Substitutions in a nanobody against an archease domain-containing protein

The target is an archease domain-containing protein from the Terrabacteria group.

Target sequence: MPETREILGFEEIEHTADWAYRVWGSNLEELFIRAAQGLYYLAGAKLGEGESIEREIEVRGIDAESLLVATLNELLHLHDQENLAVETLNILLFEPTRMEAKLSLKPVQEWIKDIKAATYHNIAIKPTEEGLEVTLVLDV

Starting nanobody, numbered sequentially along the chain: QVQLVESGGGLVQPGGRLRLSCAASGFNYGYFVMQWYRQSPGTERELVAAINGWSGSTDYGDSVKGRFTISRDNAKTTVYLEMNSLKPEDTATYYCSAFDLGKDYWGRGTQVTVSS

Computed backbone of the complex, before any changes:
């Protein structure tokens, strides 16, 4: 159990008034990927069987934290507006204030807990001995 | 339905090499992580290597770091474990595992025996 979750690189934080989860990784790109995986895990998302839809996205921020929040909110927007979620995410370009990714998307079959937004609440990407970590707070 | 089938195990001398394969089918959804675990009789399963299904990033257990390499094919349906500089302590049943939205999937395992 602990070893499997260590490789996933995220875990829900217990006993908070809001939903929150911790994400860790060896670098920013891995942190972003694991944060996105964590978002779908907390939502209880399950993809449907429709055809994959290819999409490129560009996300901008003023720093790594705002870039991360903007990325997660773009994923939430895809579900809210189009009932789509990420099947695969390939980062094409990763800069401190700009990220471009190619997404393979599928229709959502299940989404158990609504998430209104990823928030900036106390967000800070911190160095660790093995890389980076961040705590993300979700508005539900 | 998801199926994971391991192959490539066998008997090899110390210092030898093997390549394990895990053929994954039934993943219409993608997977978060694909992993290799190993288990010797009387021990708990030990994580050997992992690859993130979205990014291709990899990670390794300390005991195999530098000797084993996890990779995947272009279609992302087969995951490999290249095992070099094999030692008797690498003797185990090796399992392929996939983690996806809320679910763990396991193969039946393939035996690796390192012995002179």
């Amino acid at each position: 159990m602990p070893e499997t979750r260590e490789i996933l690189g995220f875990e829900e934080i217990e006993h908070t008034a809001d939903w929150a989860y911790r994400v860790w990784g060896s670098n920013l790109e891995e942190l972003f990927i694991r944060a996105a995986q964590g978002l779908y895990y907390l939502a209880g998302a399950k993809l449907g069987e429709g055809e994959s839809i290819e999409r490129e996205i560009e996300v901008r921020g003023i720093d790594a934290e705002s870039l991360l929040v903007a990325t997660l909110n773009e994923l939430l927007h895809l579900h809210d507006q189009e009932n789509l979620a990420v099947e695969t995410l390939n980062i094409l370009l990763f800069e401190p204030t700009r990220m471009e990714a190619k997404l393979s998307l599928k229709p959502v079959q299940e989404w158990i807990k609504d998430i209104k937004a990823a928030t900036y609440h106390n967000i800070a990407i911190k160095p660790t001995e093995e890389g980076l970590e961040v705590t993300l707070v979700l508005d539900v | 339905q998801v199926q994971l089938v391991e192959s490539g195990g066998g008997l090899v001398q110390p210092g030898g090499r093997l390549r394990l394969s895990c053929a994954a089918s039934g993943f219409n959804y993608g997977y978060f992580v694909m992993q290799w675990y190993r288990q010797s009789p009387g021990t708990e399963r030990e994580l050997v290597a992992a690859i993130n299904g979205w990014s291709g990033s990899t990670d390794y257990g300390d005991s195999v770091k530098g000797r084993f390499t996890i990779s995947r094919d272009n279609a992302k349906t087969t995951v490999y474990l290249e095992m070099n500089s094999l030692k008797p302590e690498d003797t185990a049943t090796y399992y392929c595992s996939a983690f996806d939205l809320g679910k763990d999937y396991w193969g039946r395992g393939t035996q690796v025996t390192v012995s002179s």

All structures and outcomes here come from computation, not measurement.

Trial 1 changes the binder's leucine 101 to glycine in CDR3, where the leucine grazes target Tyr41, Ala45 and Lys46. The predicted effect is negative, and the starting design remains the incumbent, the best so far. The variant cannot be placed reliably on the target, so contacts offer no explanation.

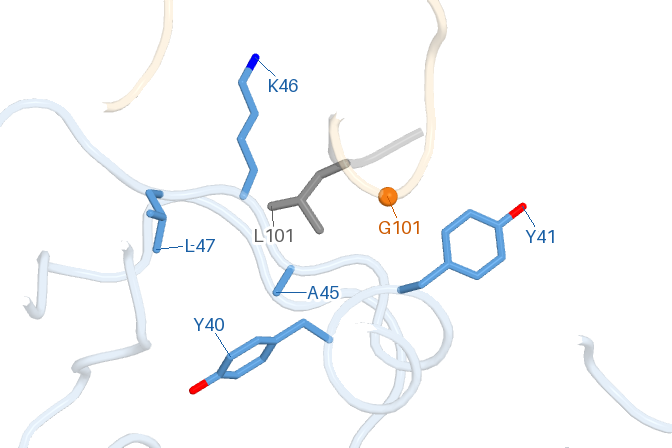
Leucine 101 (gray) to glycine (orange), overlaid on the earlier pose, with target Tyr41, Ala45 and Lys46 in blue. Only one of the repeated predictions is pictured each time, with dashes for its possible hydrogen bonds; a bond that most other predictions lack is treated as absent in the text.

Trial 2 changes phenylalanine 32 to isoleucine in CDR1, removing a ring that rests on target Leu8 and Gln37. The variant underperforms in silico. Its binding position is uncertain, leaving the cause open.

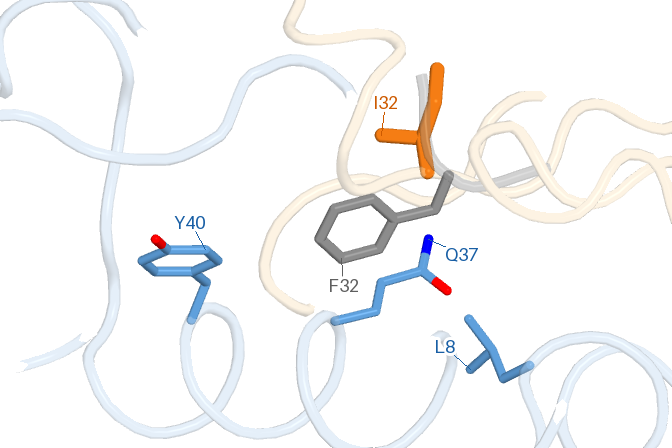
Phenylalanine 32 to isoleucine, with target Leu8, Gln37 and Tyr40.

Trial 3 combines phenylalanine 32 to leucine with alanine 50 to valine and tryptophan 54 to tyrosine in CDR2. Phe32 meets target Leu8 and Gln37, Ala50 meets target Ile7, and Trp54 spans a target helix (Ile33, Ala36, Gln37, Tyr40) and strand (Val86, Glu87, Leu89). The set is predicted to be deleterious. No dependable pose emerges, and no single substitution can be blamed.

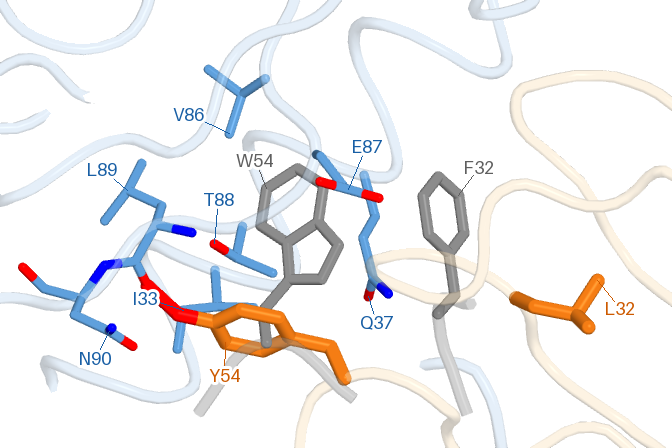
Tryptophan 54 to tyrosine and phenylalanine 32 to leucine, with target Ile33, Gln37, Val86 and Leu89.

Trial 4 makes three substitutions: tyrosine 29 to arginine, phenylalanine 32 to threonine and asparagine 52 to valine. Tyr29 leans on target Leu47, Phe32 on target Leu8 and Gln37, and Asn52 hydrogen-bonds to that glutamine. Together they are expected to reduce affinity. The modelled complex is too uncertain to show why.

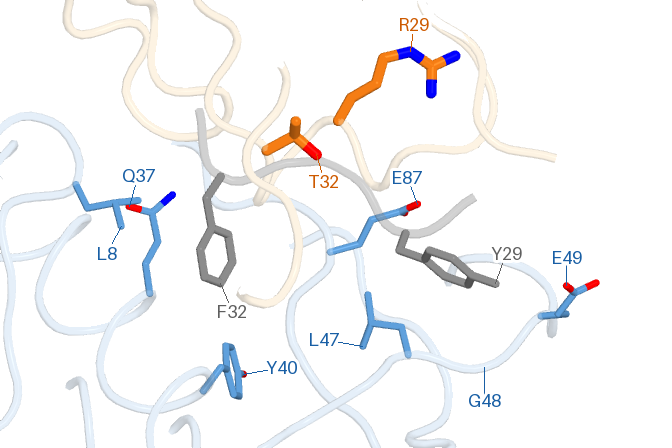
Tyrosine 29 to arginine and phenylalanine 32 to threonine, overlaid on the earlier pose, with target Leu8, Gln37 and Leu47.

Trial 5 changes glycine 30 to alanine, serine 55 to phenylalanine and leucine 101 to methionine. The originals only brush the target, at Glu87, Ile33 and around Ala45, respectively. The combination is predicted to be damaging, with no trustworthy structure to interpret.

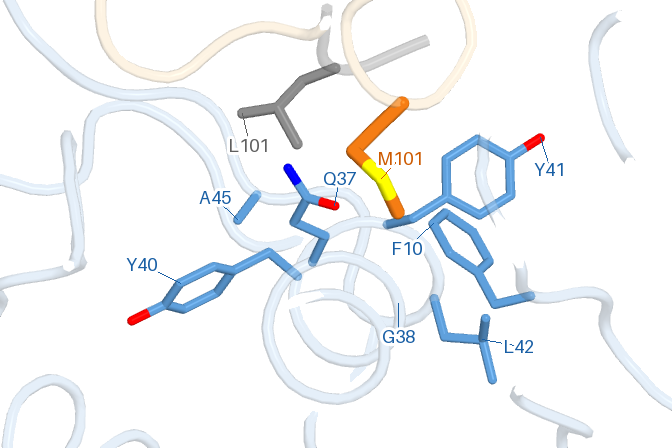
Leucine 101 to methionine, overlaid on the earlier pose, with target Tyr40, Tyr41 and Ala45.

Trial 6 changes asparagine 52 to serine, shortening the residue that hydrogen-bonds to target Gln37. The predicted effect is negative. Serine may be too short to keep that bond, though without a reliable pose this is conjecture.

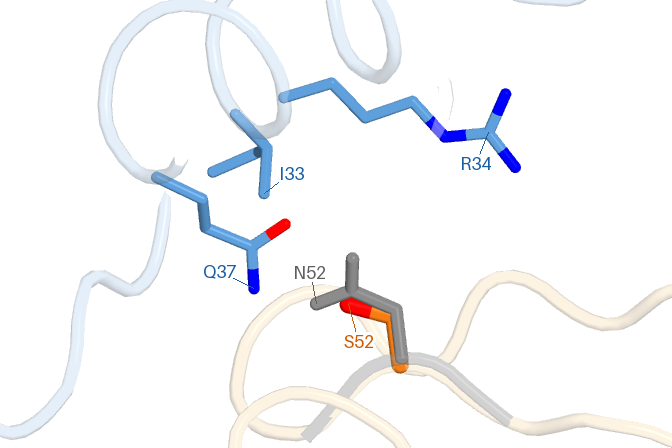
Asparagine 52 to serine, overlaid on the earlier pose, with target Ile33, Arg34 and Gln37.

Trial 7 changes tyrosine 29 to serine, removing the CDR1 ring that lies against target Leu47. The variant outperforms the start in silico by a wide margin and becomes the incumbent. Ser29 contacts and hydrogen-bonds to target Glu87, while binder Phe32 gains target Tyr40. Binder Trp54 trades its bond to the target's Glu87 backbone for a main-chain bond with Leu89, and loses packing against Ile33 and Leu89. A small polar residue probably lets the loop settle beside the target strand, where a hydroxyl suits the acidic glutamate.

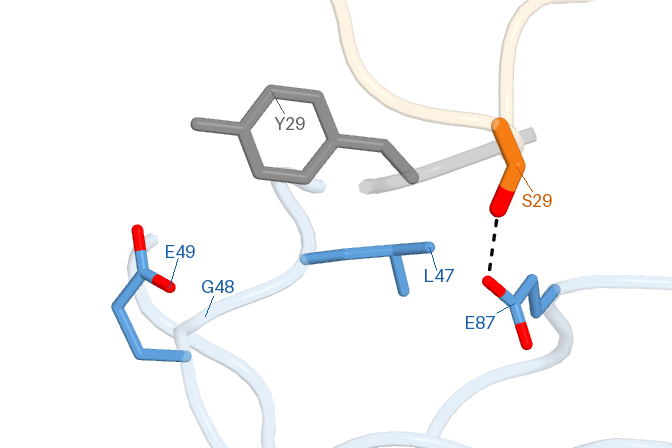
Tyrosine 29 to serine, with target Leu47 and Glu87.

Trial 8 combines glycine 30 to leucine, serine 57 to phenylalanine and leucine 101 to glycine. In the incumbent, Gly30 skims target Leu47 and Glu87, Ser57 has no stable partner, and Leu101 rests on target Gly44, Ala45 and Lys46. The set is predicted to be beneficial, and all three are carried forward.

The binder shifts. Leu30 nestles against target Tyr40, Ala45 and Leu47 and bonds through its backbone to Gln37. Phe57 covers target Glu30, Ile33 and Arg34, while Gly101 only grazes target Tyr41. Binder Asn28 gains backbone bonding with target Leu47, although Ser29 loses its bond to target Glu87. The new hydrophobic packing plausibly outweighs the loss of Leu101, which was unfavorable alone in trial 1, but the credit belongs to the set.

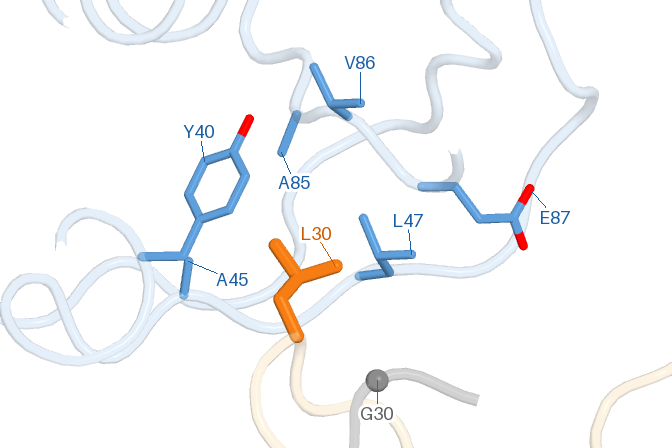
Glycine 30 to leucine, with the old binder overlaid on the new pose beside target Tyr40, Ala45 and Leu47.

Trial 9 changes phenylalanine 99 to tyrosine, adding a hydroxyl to a CDR3 ring that touches target Thr4 and Leu8. It is predicted to be neutral, and the incumbent stays. Tyr99 keeps Thr4 but loses Leu8, while binder Tyr37 gains target Pro2 and binder Leu47 loses target Glu3. These exchanges may simply cancel.

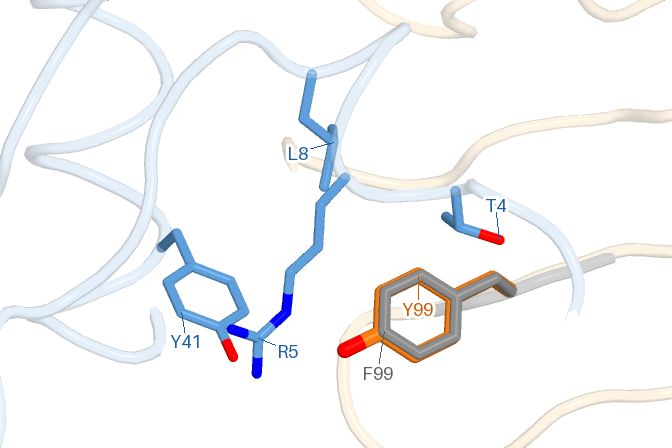
Phenylalanine 99 to tyrosine, with target Thr4 and Leu8.

Trial 10 changes tyrosine 31 to alanine in CDR1, where the ring lies along target Gln37, Tyr40, Tyr41 and Gly44. The substitution is expected to reduce affinity and is dropped. Ala31 makes no lasting contact, the pose moves, and binder Asn28 and Leu30 lose backbone bonds to target Leu47 and Gln37, respectively. The large ring seems both to cover the helix end and to position its neighbors.

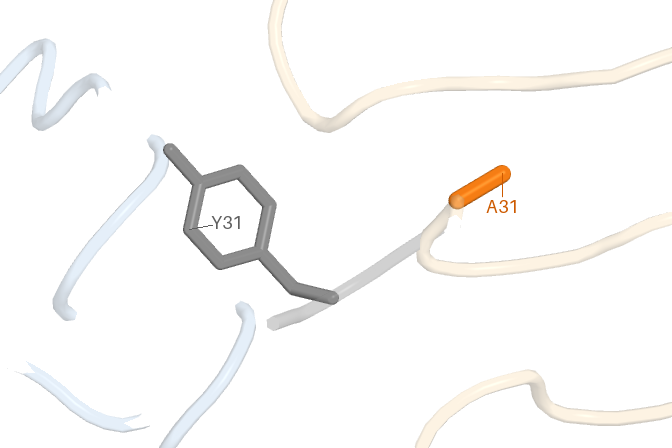
Tyrosine 31 to alanine, with the old binder overlaid on the new pose and no target residue near enough to draw.

Trial 11 revisits phenylalanine 32 to isoleucine, at a ring that now only brushes target Gln37. The predicted effect is positive, making this the incumbent. Ile32 touches Gln37 just as lightly, and binder Leu30 loses packing against target Ala45, so contacts do not explain the gain. The same substitution was unfavorable in trial 2, perhaps because the ring then had packing to lose.

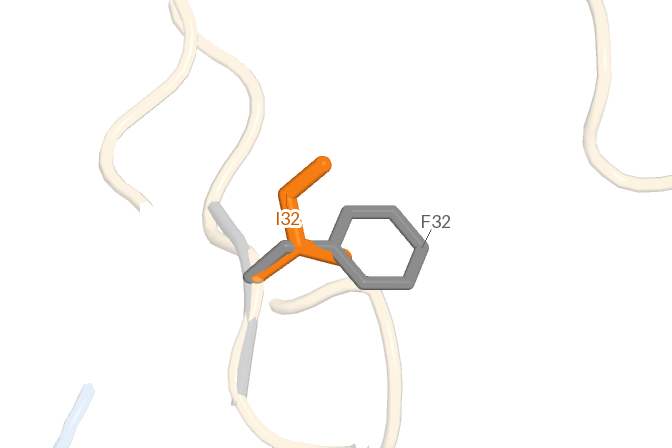
Phenylalanine 32 to isoleucine, with no target residue near enough to draw.

Trial 12 changes aspartate 59 to glutamate in CDR2, at the fringe of target Pro2 and Ile7. It is predicted to be tolerated, without gain, and is not kept. The longer side chain reaches Ile7, but an acidic group probably earns little against a hydrocarbon.

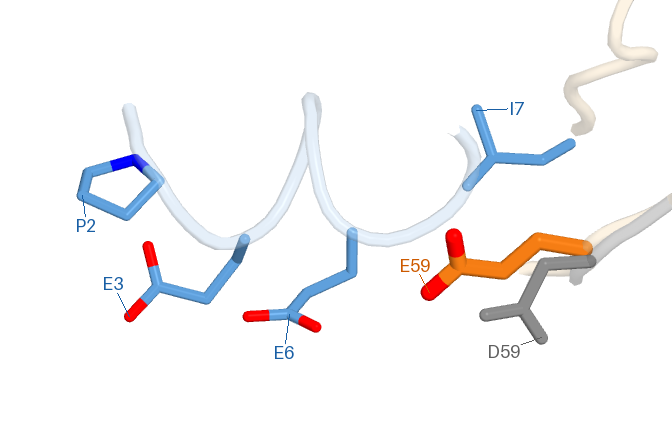
Aspartate 59 to glutamate, with target Pro2, Glu3, Glu6 and Ile7.

Trial 13 changes leucine 30 to tyrosine, tyrosine 31 to threonine and isoleucine 32 to tyrosine. Leu30 sits against target Tyr40 and Leu47, Tyr31 covers target Gln37, Tyr40, Tyr41, Gly44 and Ala45, and Ile32 grazes that Gln37. The set is predicted to be severely damaging. Tyr30 still fills its site, but Thr31 retains only target Tyr41, Tyr32 finds no steady partner, and binder Asn28 loses its bonds to target Leu47. Losing the ring at 31 likely contributes, though this trial cannot apportion blame.

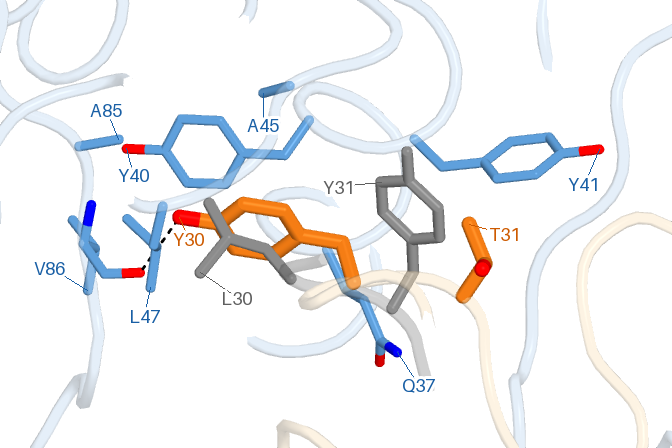
Leucine 30 to tyrosine and tyrosine 31 to threonine, with target Gln37, Tyr40, Tyr41 and Leu47.

Trial 14 changes leucine 30 to isoleucine, reshaping the side chain that meets target Tyr40 and Leu47. The variant underperforms the incumbent in silico. Ile30 keeps both contacts and touches target Ala45, but the main-chain bond to Ala45 disappears, as does binder Tyr31's contact with it. Branching closer to the backbone may disturb the loop's fit.

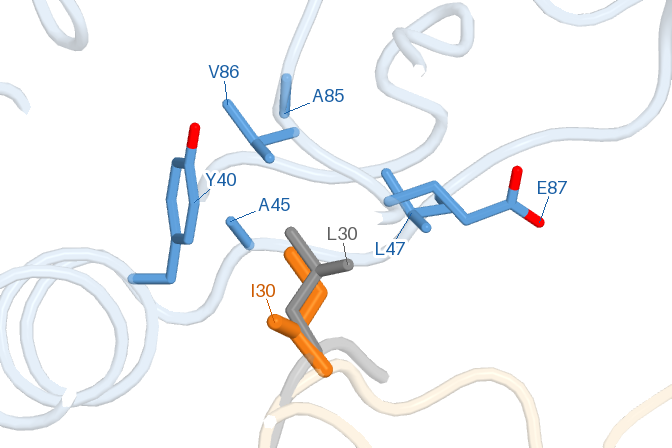
Leucine 30 to isoleucine, with target Tyr40, Ala45 and Leu47.

Trial 15 changes glycine 102 to aspartate, at a CDR3 position just within reach of target Tyr41. Predicted affinity is essentially unchanged, so glycine stays. Asp102 has no consistent contact, and binder Tyr31 swaps packing against target Ala45 for a bond to its backbone. The charge probably lies too far out to matter.

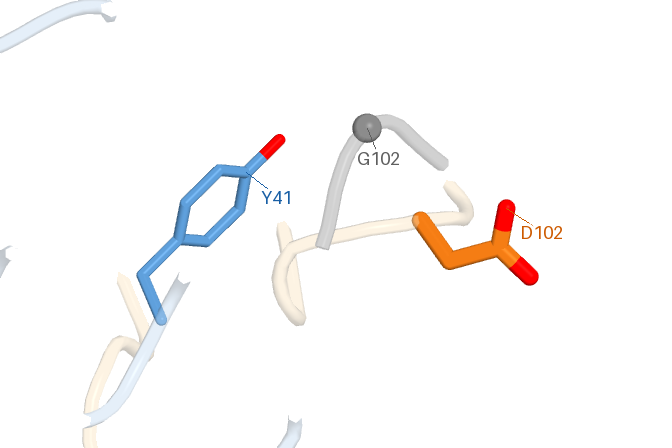
Glycine 102 to aspartate, with target Tyr41.

Trial 16 changes leucine 30 to glycine, the starting residue. The leucine touches target Tyr40 and Leu47 and bonds through its backbone to Gln37 and Ala45. The predicted effect is strongly negative. Gly30 holds none of these contacts, and binder Tyr31 leaves target Gln37, Tyr41 and Gly44 for Leu47 and Val86. This suggests that leucine anchors the loop, since even the backbone bonds vanish with its side chain.

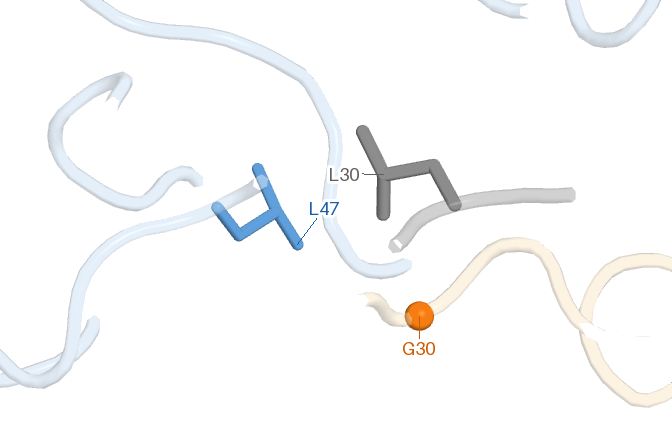
Leucine 30 to glycine, with the old binder overlaid on the new pose beside target Leu47.

Trial 17 combines tyrosine 31 to phenylalanine, phenylalanine 99 to isoleucine and glycine 102 to leucine. Tyr31 lies along the target between Gln37 and Ala45, Phe99 meets target Thr4 and Leu8, and Gly102 skims target Tyr41. The set is predicted to be deleterious. Phe31 loses target Gln37 and Gly44, Ile99 loses target Leu8, and Leu102 finds no stable partner. Binder Asn28 and Gln35 also lose their bonds to target Leu47 and Thr4, respectively. Several small losses may add up, despite new CDR1 contacts with target Ala45 and Lys46.

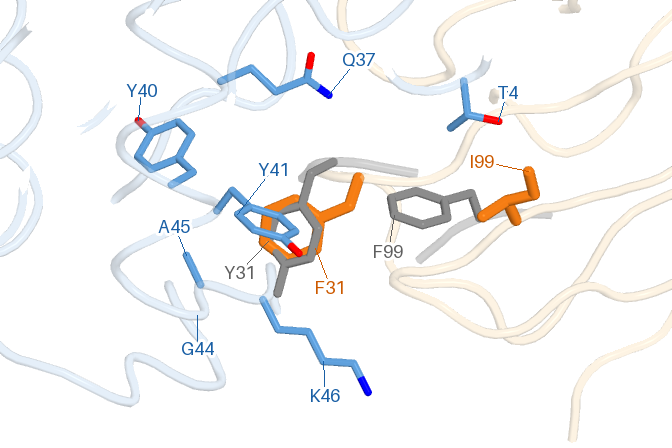
Tyrosine 31 to phenylalanine and phenylalanine 99 to isoleucine, with target Thr4, Gln37, Tyr40 and Tyr41.

The best design is the incumbent from trial 11, carrying Ser29, Leu30, Ile32, Phe57 and Gly101. It far outperforms the start in silico, and its interface is modelled with confidence.

Best design: QVQLVESGGGLVQPGGRLRLSCAASGFNSLYIVMQWYRQSPGTERELVAAINGWSGFTDYGDSVKGRFTISRDNAKTTVYLEMNSLKPEDTATYYCSAFDGGKDYWGRGTQVTVSS

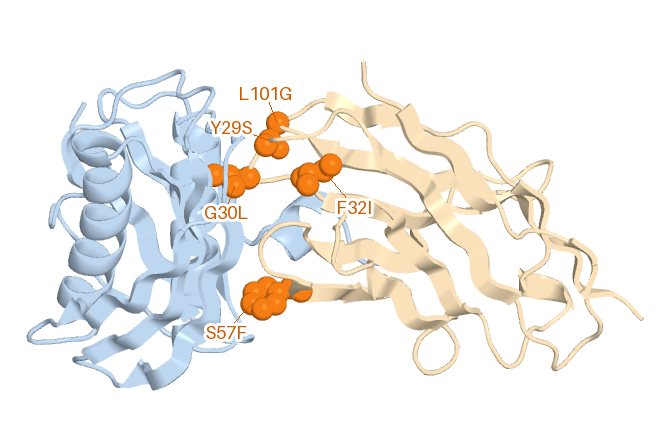
The whole complex, with the target pale blue, the binder pale orange and side chains that differ from the start as orange spheres.

The predictions favor a CDR1 fitted closely to target Gln37, Tyr40, Tyr41 and the loop from Gly44 to Leu47. In the binder, that means leucine at 30 for hydrophobic packing, tyrosine at 31 for broad coverage, and Asn28 placed to bond with the target backbone. Serine is preferred to tyrosine at 29, and isoleucine helps at 32 only in the later background, where the ring has little contact.

In the modelled CDR2, Trp54 bridges the target's helix and strand, Phe57 lies on that helix, and Asn52 bonds to target Gln37. Binder Val33, Ala50 and Phe99 give nonpolar cover to the patch formed by target Thr4, Ile7 and Leu8. Support for these is mostly structural, as only Asn52 and Phe99 were changed alone.

The predictions argue against glycine or isoleucine at binder position 30, removing the ring at 31, and shortening Asn52. They show no benefit from a hydroxyl at 99, a longer acid at 59 or a new one at 102. Above all, they favor side chains that pack against the target while preserving CDR1's backbone hydrogen bonds.